# Side-chain changes in a minibinder for an archaeal DUF6884 protein

The target is a DUF6884 domain-containing protein from Archaea.

Target sequence: MYLLIVSCSQRKNDAPGMLPAIDRYDGPTFRTLRLLDRNKSIPSSLDIYIVSGKYGVIRWDEPLPFYDQRMDPSSQAASDAREELAELVKRPYEDIFVNMGRDYLSIFGDMLEGAKKAEGRVGEKTSHMKRWILSLW

Starting binder: QPLLSDEEVYPEYRETSRVLLKGGRAVDDALLELYRRYLESGDKEKALREFRAFYEREKAKLEREQQ

The predicted pose of the binder on its target:
């Protein structure tokens, strides 16, 4: 089993009701993941989790309501998410890849020191993540 | 009619998911299935009862494993 952890996006689909988390968020990371999923290019051996500023650590396929709340590093939600990430990475994964920006890494990076991290600017991080996912076949 | 936002059941699902992370991937899968069945039925009281029962069973398993 392999683990991908990504940070949520500020930009969200504001459709009412519940959407899978992967469809609720928008941006290069999520557009790439949706394309890979549609093309059946995500192996069943990969677990994908999203770190939310409001809901903590959520699975990519989990039904999620619309929300408009930024990550607050000092909040109980951020503290809870740190504990959730620490527990998640203890699971028996063969490899763990993290795609987060600077702000999320400043909050969560010490929980993720054993993981590979996406490198470069946003587009380069997205490409790095995509190459890693495709290598898992 | 679709539920636009569930201020009662979704928070309970999230809290249950958080506190049971030590249960592993299989517990995550089972809990998500319960939540998906709630979304199909719309029965809030049944869903909250099922989440509470699920929590108590899985919490007891985790406590036995720590002994």
């Amino acid at each position: 089993m392999y683990l991908l952890i990504v940070s949520c996006s500020q930009r969200k689909n504001d459709a009412p009701g519940m959407l899978p988390a992967i469809d609720r968020y928008d941006g290069p990371t999520f557009r790439t993941l949706r394309l890979l999923d549609r093309n059946k290019s995500i192996p069943s051996s990969l677990d994908i989790y999203i770190v939310s500023g409001k809901y903590g650590v959520i699975r990519w396929d989990e039904p999620l309501p619309f929300y408009d709340q930024r990550m607050d590093p000092s909040s109980q939600a951020a503290s809870d998410a740190r504990e959730e990430l620490a527990e998640l990475v203890k699971r028996p994964y063969e490899d763990i890849f993290v795609n987060m920006g600077r702000d999320y890494l400043s909050i969560f990076g010490d929980m993720l020191e054993g993981a590979k991290k996406a490198e470069g600017r946003v587009g380069e991080k997205t490409s790095h993540m995509k190459r890693w996912i495709l290598s898992l076949w | 009619q679709p539920l636009l936002s569930d201020e009662e059941v979704y928070p309970e699902y999230r809290e249950t998911s958080r506190v049971l992370l030590k249960g592993g991937r299989a517990v995550d899968d089972a809990l998500l299935e319960l939540y998906r069945r709630y979304l199909e039925s719309g029965d809030k009281e049944k869903a909250l009862r099922e989440f509470r029962a699920f929590y108590e069973r899985e919490k007891a398993k985790l406590e036995r494993e720590q002994q």

Every structure and binding effect below is a model's prediction, and none is an experimental result.

## The first helix and the target's acidic residues

The first mutant is Ser17→Arg, at a position in the binder's first helix with no steady target contact. Predicted binding is unchanged, so the starting design remains the baseline. The arginine forms a salt bridge with target Glu84 and a hydrogen bond to the backbone of target Val57. The cost of immobilizing a long side chain may offset these gains.

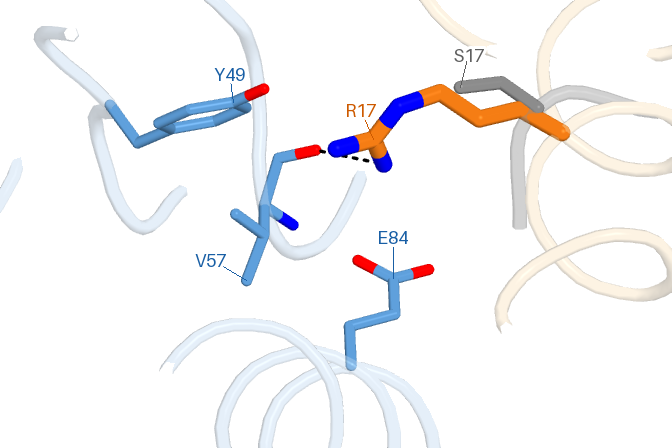
Ser17→Arg near target Tyr49, Val57 and Glu84, with the old side chain in gray, the new one in orange and target residues in blue. These views use one predicted model apiece and draw its polar contacts as dashes; the text goes by what most predictions agree on, which may be fewer bonds.

Next comes Arg14→Glu + Lys22→Ile. Binder Arg14 hydrogen-bonds to the target backbone at Tyr55 and Val57, lies against Ile58 and pairs with Glu62, while binder Lys22 rests on target Glu87. The calculation strongly disfavors this mutant and cannot place it reliably. Putting a negative charge beside target Glu62 is a plausible cause, though the two changes cannot be separated.

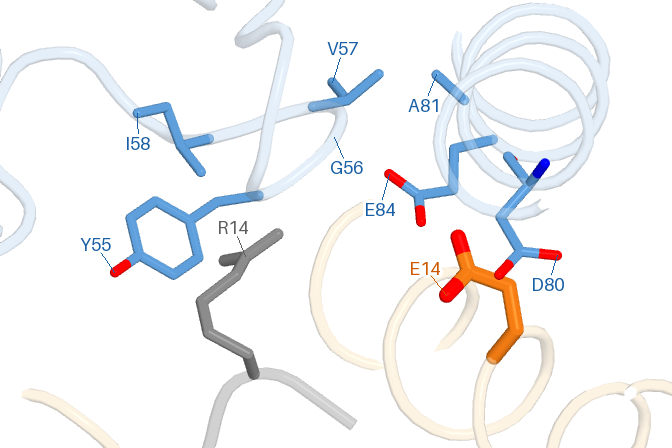
Arg14→Glu overlaid on the baseline pose, with target Tyr55, Val57, Ile58 and Glu84.

## Around the turn between the helices

Arg25→His changes a residue in the binder's second helix that touches target Met1 and forms a salt bridge with Asp47. Predicted binding stays about level, and the baseline stands. Histidine hydrogen-bonds to target Asp47 and contacts Tyr49, which may make up for the lost charge pair.

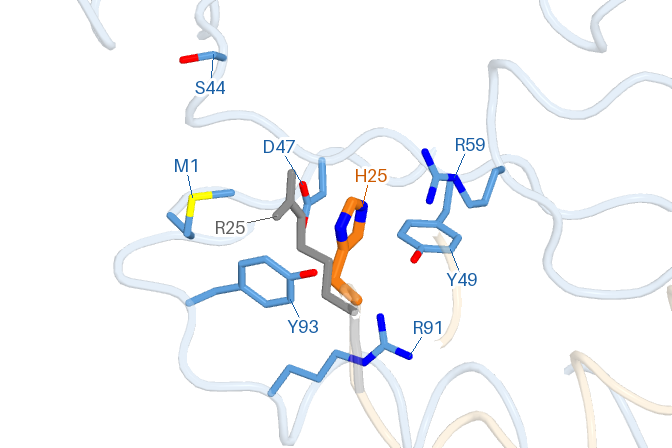
Arg25→His with target Met1, Asp47, Tyr49 and Arg59.

In Leu4→Gln + Gly24→Tyr, both binder positions lie in loops. Leu4 has no lasting target contact, and Gly24 only grazes target Arg91. Predicted binding is greatly reduced, with no dependable bound structure. The old contacts explain little. The turn may need glycine's backbone freedom, or Leu4 may support the binder's fold.

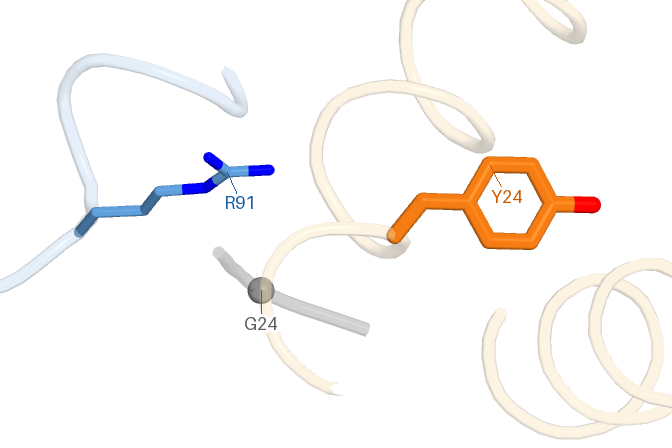
Gly24→Tyr overlaid on the baseline pose beside target Arg91.

## Both helices along target residues 55–63

Arg14→Val + Leu39→Val replaces the arginine that meets target Tyr55, Val57 and Glu62, along with a second-helix leucine resting on target Pro63. The pair is predicted to diminish binding sharply, and the binder's position becomes uncertain. Valine's side chain offers neither charge nor hydrogen bonds, and it suits helices less well than either original residue, so both changes could contribute.

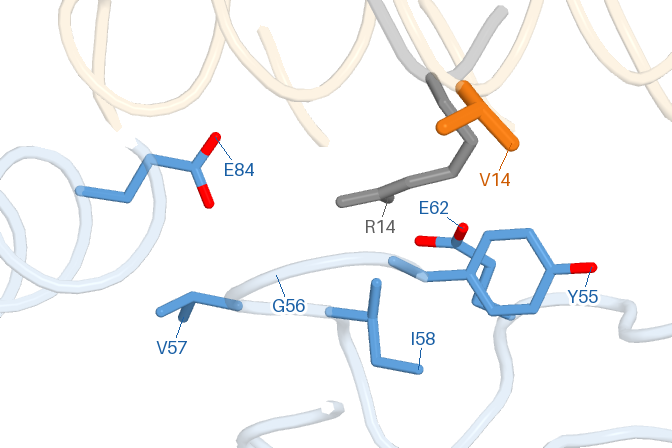
Arg14→Val with target Tyr55, Val57, Ile58 and Glu62.

Asp29→Glu lengthens the binder acid that pairs with target Arg59. The calculation shows no real preference, so the change is not kept. The salt bridge survives, and binder Leu32 now touches target Arg59 too. Either acid seems able to reach this flexible partner.

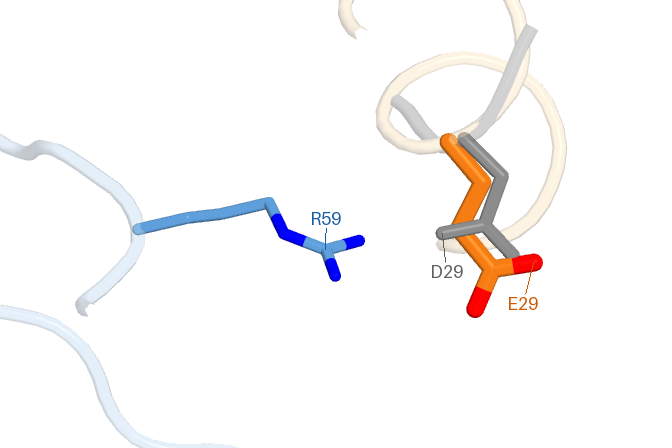
Asp29→Glu beside target Arg59.

## The flanks of the turn

Leu21→Met + Arg25→Lys changes the binder on both sides of the turn. Leu21 lies against target Glu84 and Glu87 and hydrogen-bonds through its backbone to Arg91, while Arg25 meets target Met1 and Asp47. Predicted binding is improved, and this mutant becomes the baseline.

Met21 keeps those contacts and also reaches target Leu88, perhaps because its unbranched chain fits further into the nonpolar surface. Lys25 retains the bridge to target Asp47, although it sits near the like charge of target Arg59. Binder Arg18 also gains a salt bridge to target Asp80. Neither change is tested alone, so the credit belongs to the pair.

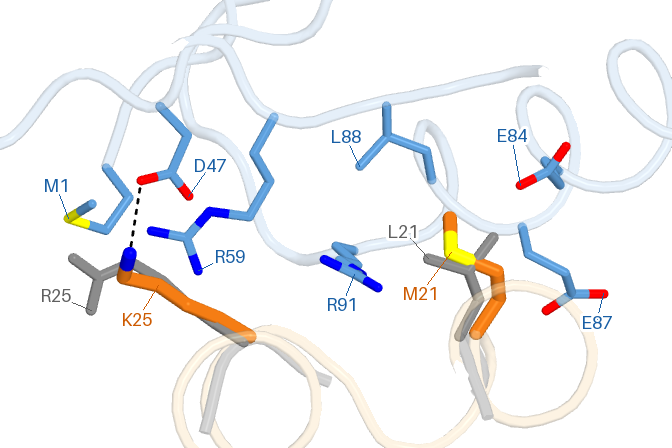
Leu21→Met + Arg25→Lys with target Asp47, Arg59, Glu84, Glu87, Leu88 and Arg91.

## The binder face toward target Met18 and Glu84–Arg91

Arg14→Tyr + Tyr35→Glu swaps an arginine that now bridges target Glu62 and Glu84, plus a second-helix tyrosine lying over target Met18 and Pro63. The mutant is heavily disfavored by the calculation, which finds no trustworthy binding mode. Losing a cation between acids and putting a charge on a nonpolar patch could each be costly.

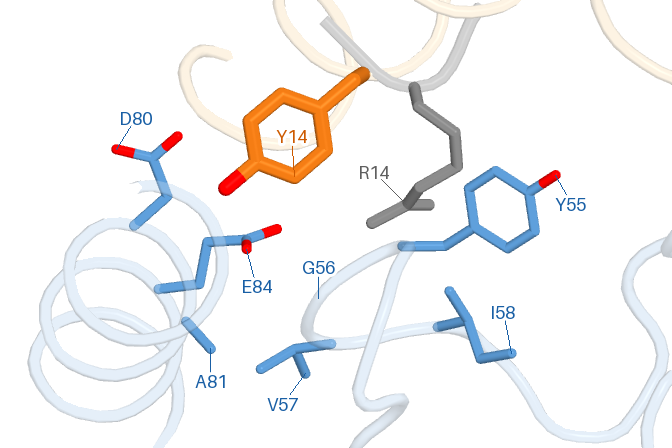
Arg14→Tyr overlaid on the baseline pose, with target Tyr55, Val57, Ile58 and Glu84.

With Lys22→Glu + Gly24→Ala, the binder residues involved touch target Glu87 and brush target Arg91, respectively. Predicted binding falls steeply, leaving the complex ill defined. Glu22 may repel target Glu87, and even alanine may strain a turn built around glycine. Both mutants that replace Gly24 fare badly, but each carries another change.

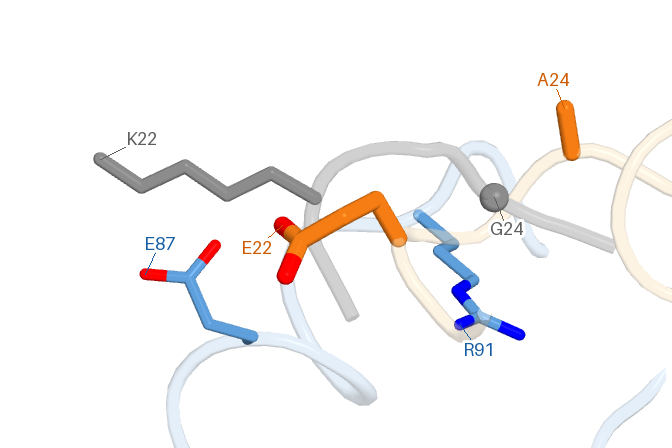
Lys22→Glu + Gly24→Ala overlaid on the baseline pose, with target Glu87 and Arg91.

Asp6→Asn + Arg14→Thr alters a first-helix aspartate touching target Met18 and the arginine that links the target's backbone and acids. Predicted binding is much reduced, and no convincing placement emerges. Threonine is too short and uncharged to reproduce that network, making it the likelier cause, though Asn6 may contribute.

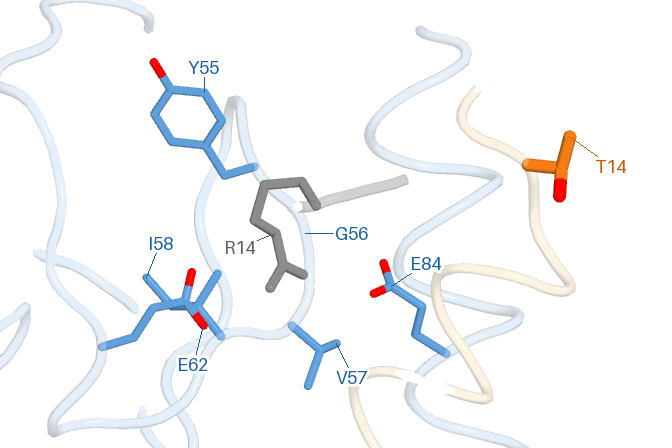
Arg14→Thr overlaid on the baseline pose, with target Tyr55, Val57, Glu62 and Glu84.

## The neighborhood of target Glu62

Tyr10→Phe removes the hydroxyl from a binder ring that touches target Met18, Tyr55, Leu64 and Pro65 and hydrogen-bonds to Glu62. Predicted binding is essentially unchanged, and the baseline keeps tyrosine. Phenylalanine loses target Glu62 but holds the other contacts, suggesting that the ring matters more than the hydroxyl.

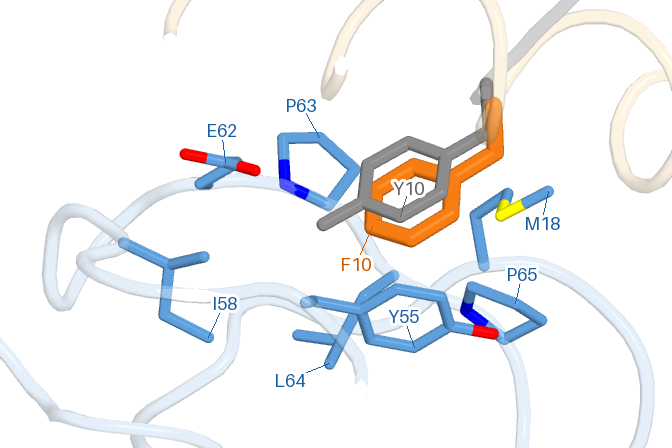
Tyr10→Phe among target Met18, Tyr55, Glu62, Leu64 and Pro65.

Tyr13→Asn + Lys25→Gln changes a binder tyrosine that lies against and hydrogen-bonds to target Glu62, and the lysine paired with target Asp47. A large drop in binding is predicted, with no reliable docking arrangement. Asparagine probably covers less surface, and glutamine cannot form the salt bridge. Since histidine is tolerated at position 25 in the starting design, lost charge alone is a doubtful explanation.

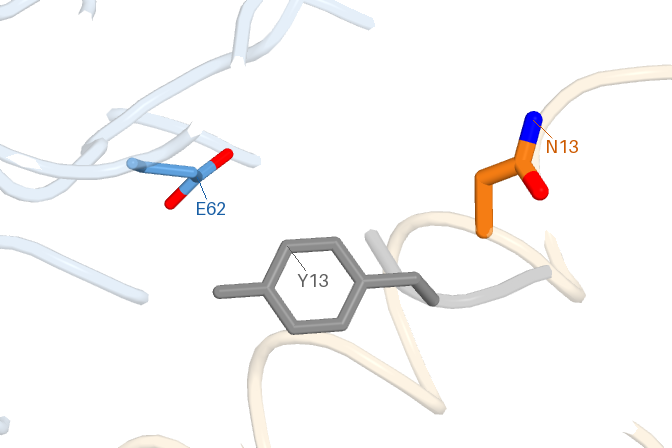
Tyr13→Asn overlaid on the baseline pose beside target Glu62.

Glu33→Ser affects a second-helix residue with no consistent target contact. The change is neutral in the calculation and is not adopted. Serine makes no steady contact either, as expected for a position outside the interface.

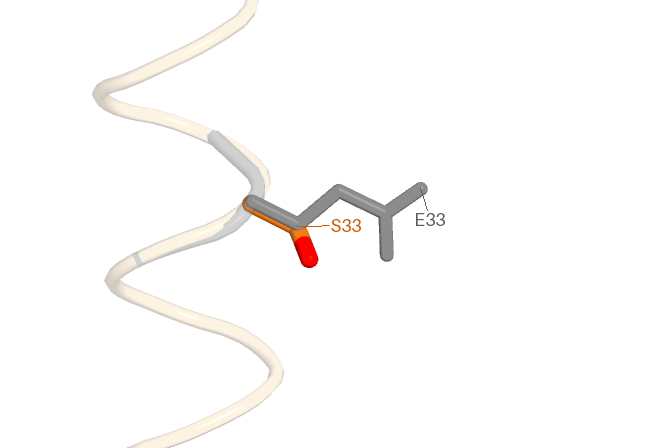
Glu33→Ser, with no target residue near enough to be drawn.

Arg14→Leu changes only the arginine that engages the target's Tyr55 and Val57 backbone, Ile58, Glu62 and Glu84. Predicted binding is reduced. Leucine touches just target Tyr55, the hydrogen bonds and salt bridges disappear, and binder Leu32 loses contact with target Arg59. This single change shows that position 14 matters in itself, probably because nonpolar bulk cannot replace arginine's charge and hydrogen-bond donors.

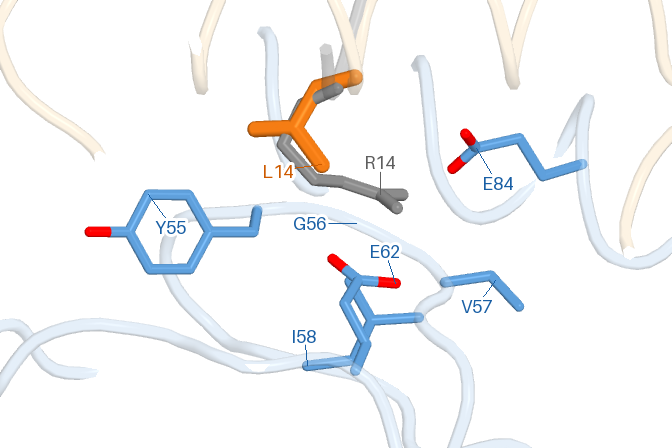
Arg14→Leu with target Tyr55, Val57, Ile58, Glu62 and Glu84.

## The surface near target Glu87

Tyr13→Ser + Met21→Phe replaces the binder tyrosine on target Glu62 and the methionine against target Glu84, Glu87 and Leu88. The calculation disfavors the pair by a wide margin and settles on no credible pose. Serine may leave a gap, while a rigid phenyl ring may not fit where methionine bends into place. Either could be responsible.

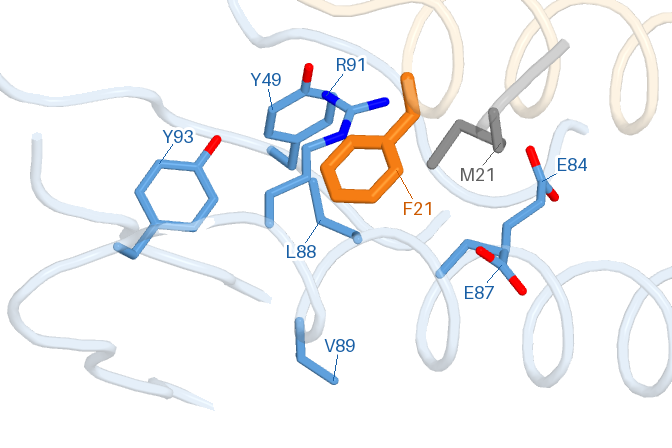
Met21→Phe overlaid on the baseline pose, with target Glu84, Glu87, Leu88 and Arg91.

Lys22→Arg changes the binder side chain lying along target Glu87. Predicted binding holds steady, so lysine stays. Arginine makes the same contact, and either long, positive side chain seems to suit this acidic surface.

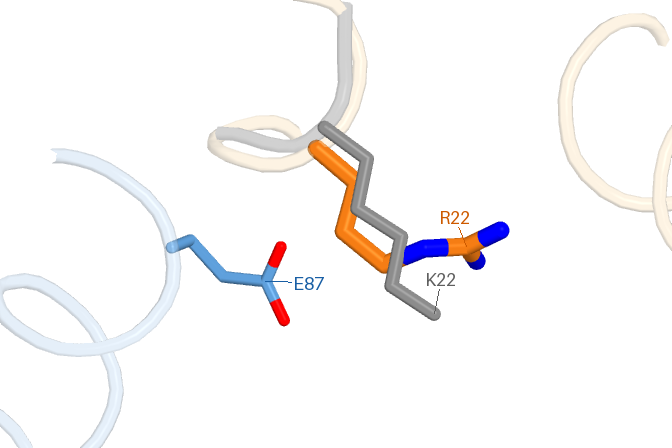
Lys22→Arg beside target Glu87.

## The second helix across target Arg59

Asp28→Glu extends a binder acid that hydrogen-bonds to target Tyr49 and pairs with Arg91. The change is predicted to boost binding and joins the baseline. Glutamate keeps both interactions, lies against the target Tyr49 ring and adds a salt bridge to target Arg59. The extra methylene probably provides the reach to engage both arginines. The gain comes even though binder Tyr13 loses its hydrogen bond to target Glu62 and binder Tyr35 loses contact with target Pro63.

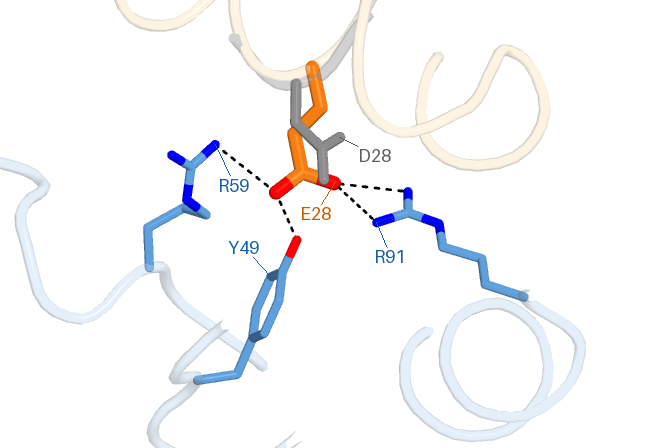
Asp28→Glu with target Tyr49, Arg59 and Arg91.

Leu32→Phe enlarges a binder side chain resting on target Arg59 and Glu62. The calculation favors this mutant, making it the new baseline. The ring extends its coverage to target Asp61 and Pro63, and binder Tyr35 regains Pro63, adding a hydrogen bond to its backbone. The broader packing seems to outweigh binder Arg36 losing its salt bridge and hydrogen bond to target Asp61.

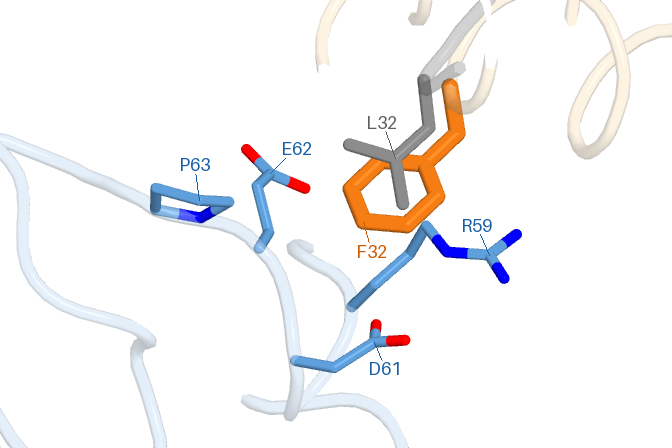
Leu32→Phe with target Arg59, Asp61, Glu62 and Pro63.

## What the target wants from a binder

The best design carries Leu21→Met + Arg25→Lys + Asp28→Glu + Leu32→Phe. Its predicted binding is greatly improved over the start, and its interface is modelled with confidence.

Final binder: QPLLSDEEVYPEYRETSRVLMKGGKAVEDALFELYRRYLESGDKEKALREFRAFYEREKAKLEREQQ

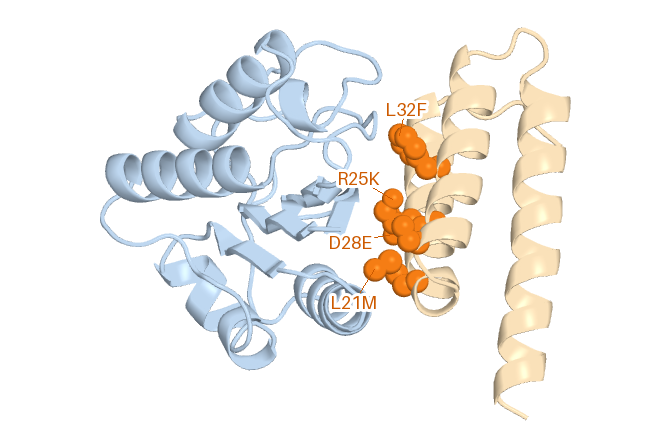
The final complex, with the target in pale blue, the binder in pale orange and side chains that differ from the start as orange spheres.

The predictions favor a binder that matches the target's separate acidic and basic patches. Binder position 14 calls for arginine, which joins target Glu62 and Glu84 to the backbone at Tyr55 and Val57, and every mutant lacking it fares worse. Binder Arg18 and a lysine or arginine at 22 face the acids along target residues 80–87. On the basic patch, glutamate is preferred at binder position 28, reaching target Arg59 and Arg91, while either acid serves at 29.

For packing, the calculations favor phenylalanine at binder position 32 and accept tyrosine or phenylalanine at 10. Binder Tyr35 and Leu39 cover target Pro63. Binder Met21, against target Leu88, and Lys25, beside target Asp47, are favored as a pair. Arginine at binder position 17 and serine at 33 bring no predicted gain.

The clearest thing to avoid is replacing binder Arg14. The predictions also caution against shrinking binder Tyr13, replacing Gly24, putting an acid at 22 or 35, or placing phenylalanine at 21, though these warnings all come from paired changes and are less certain.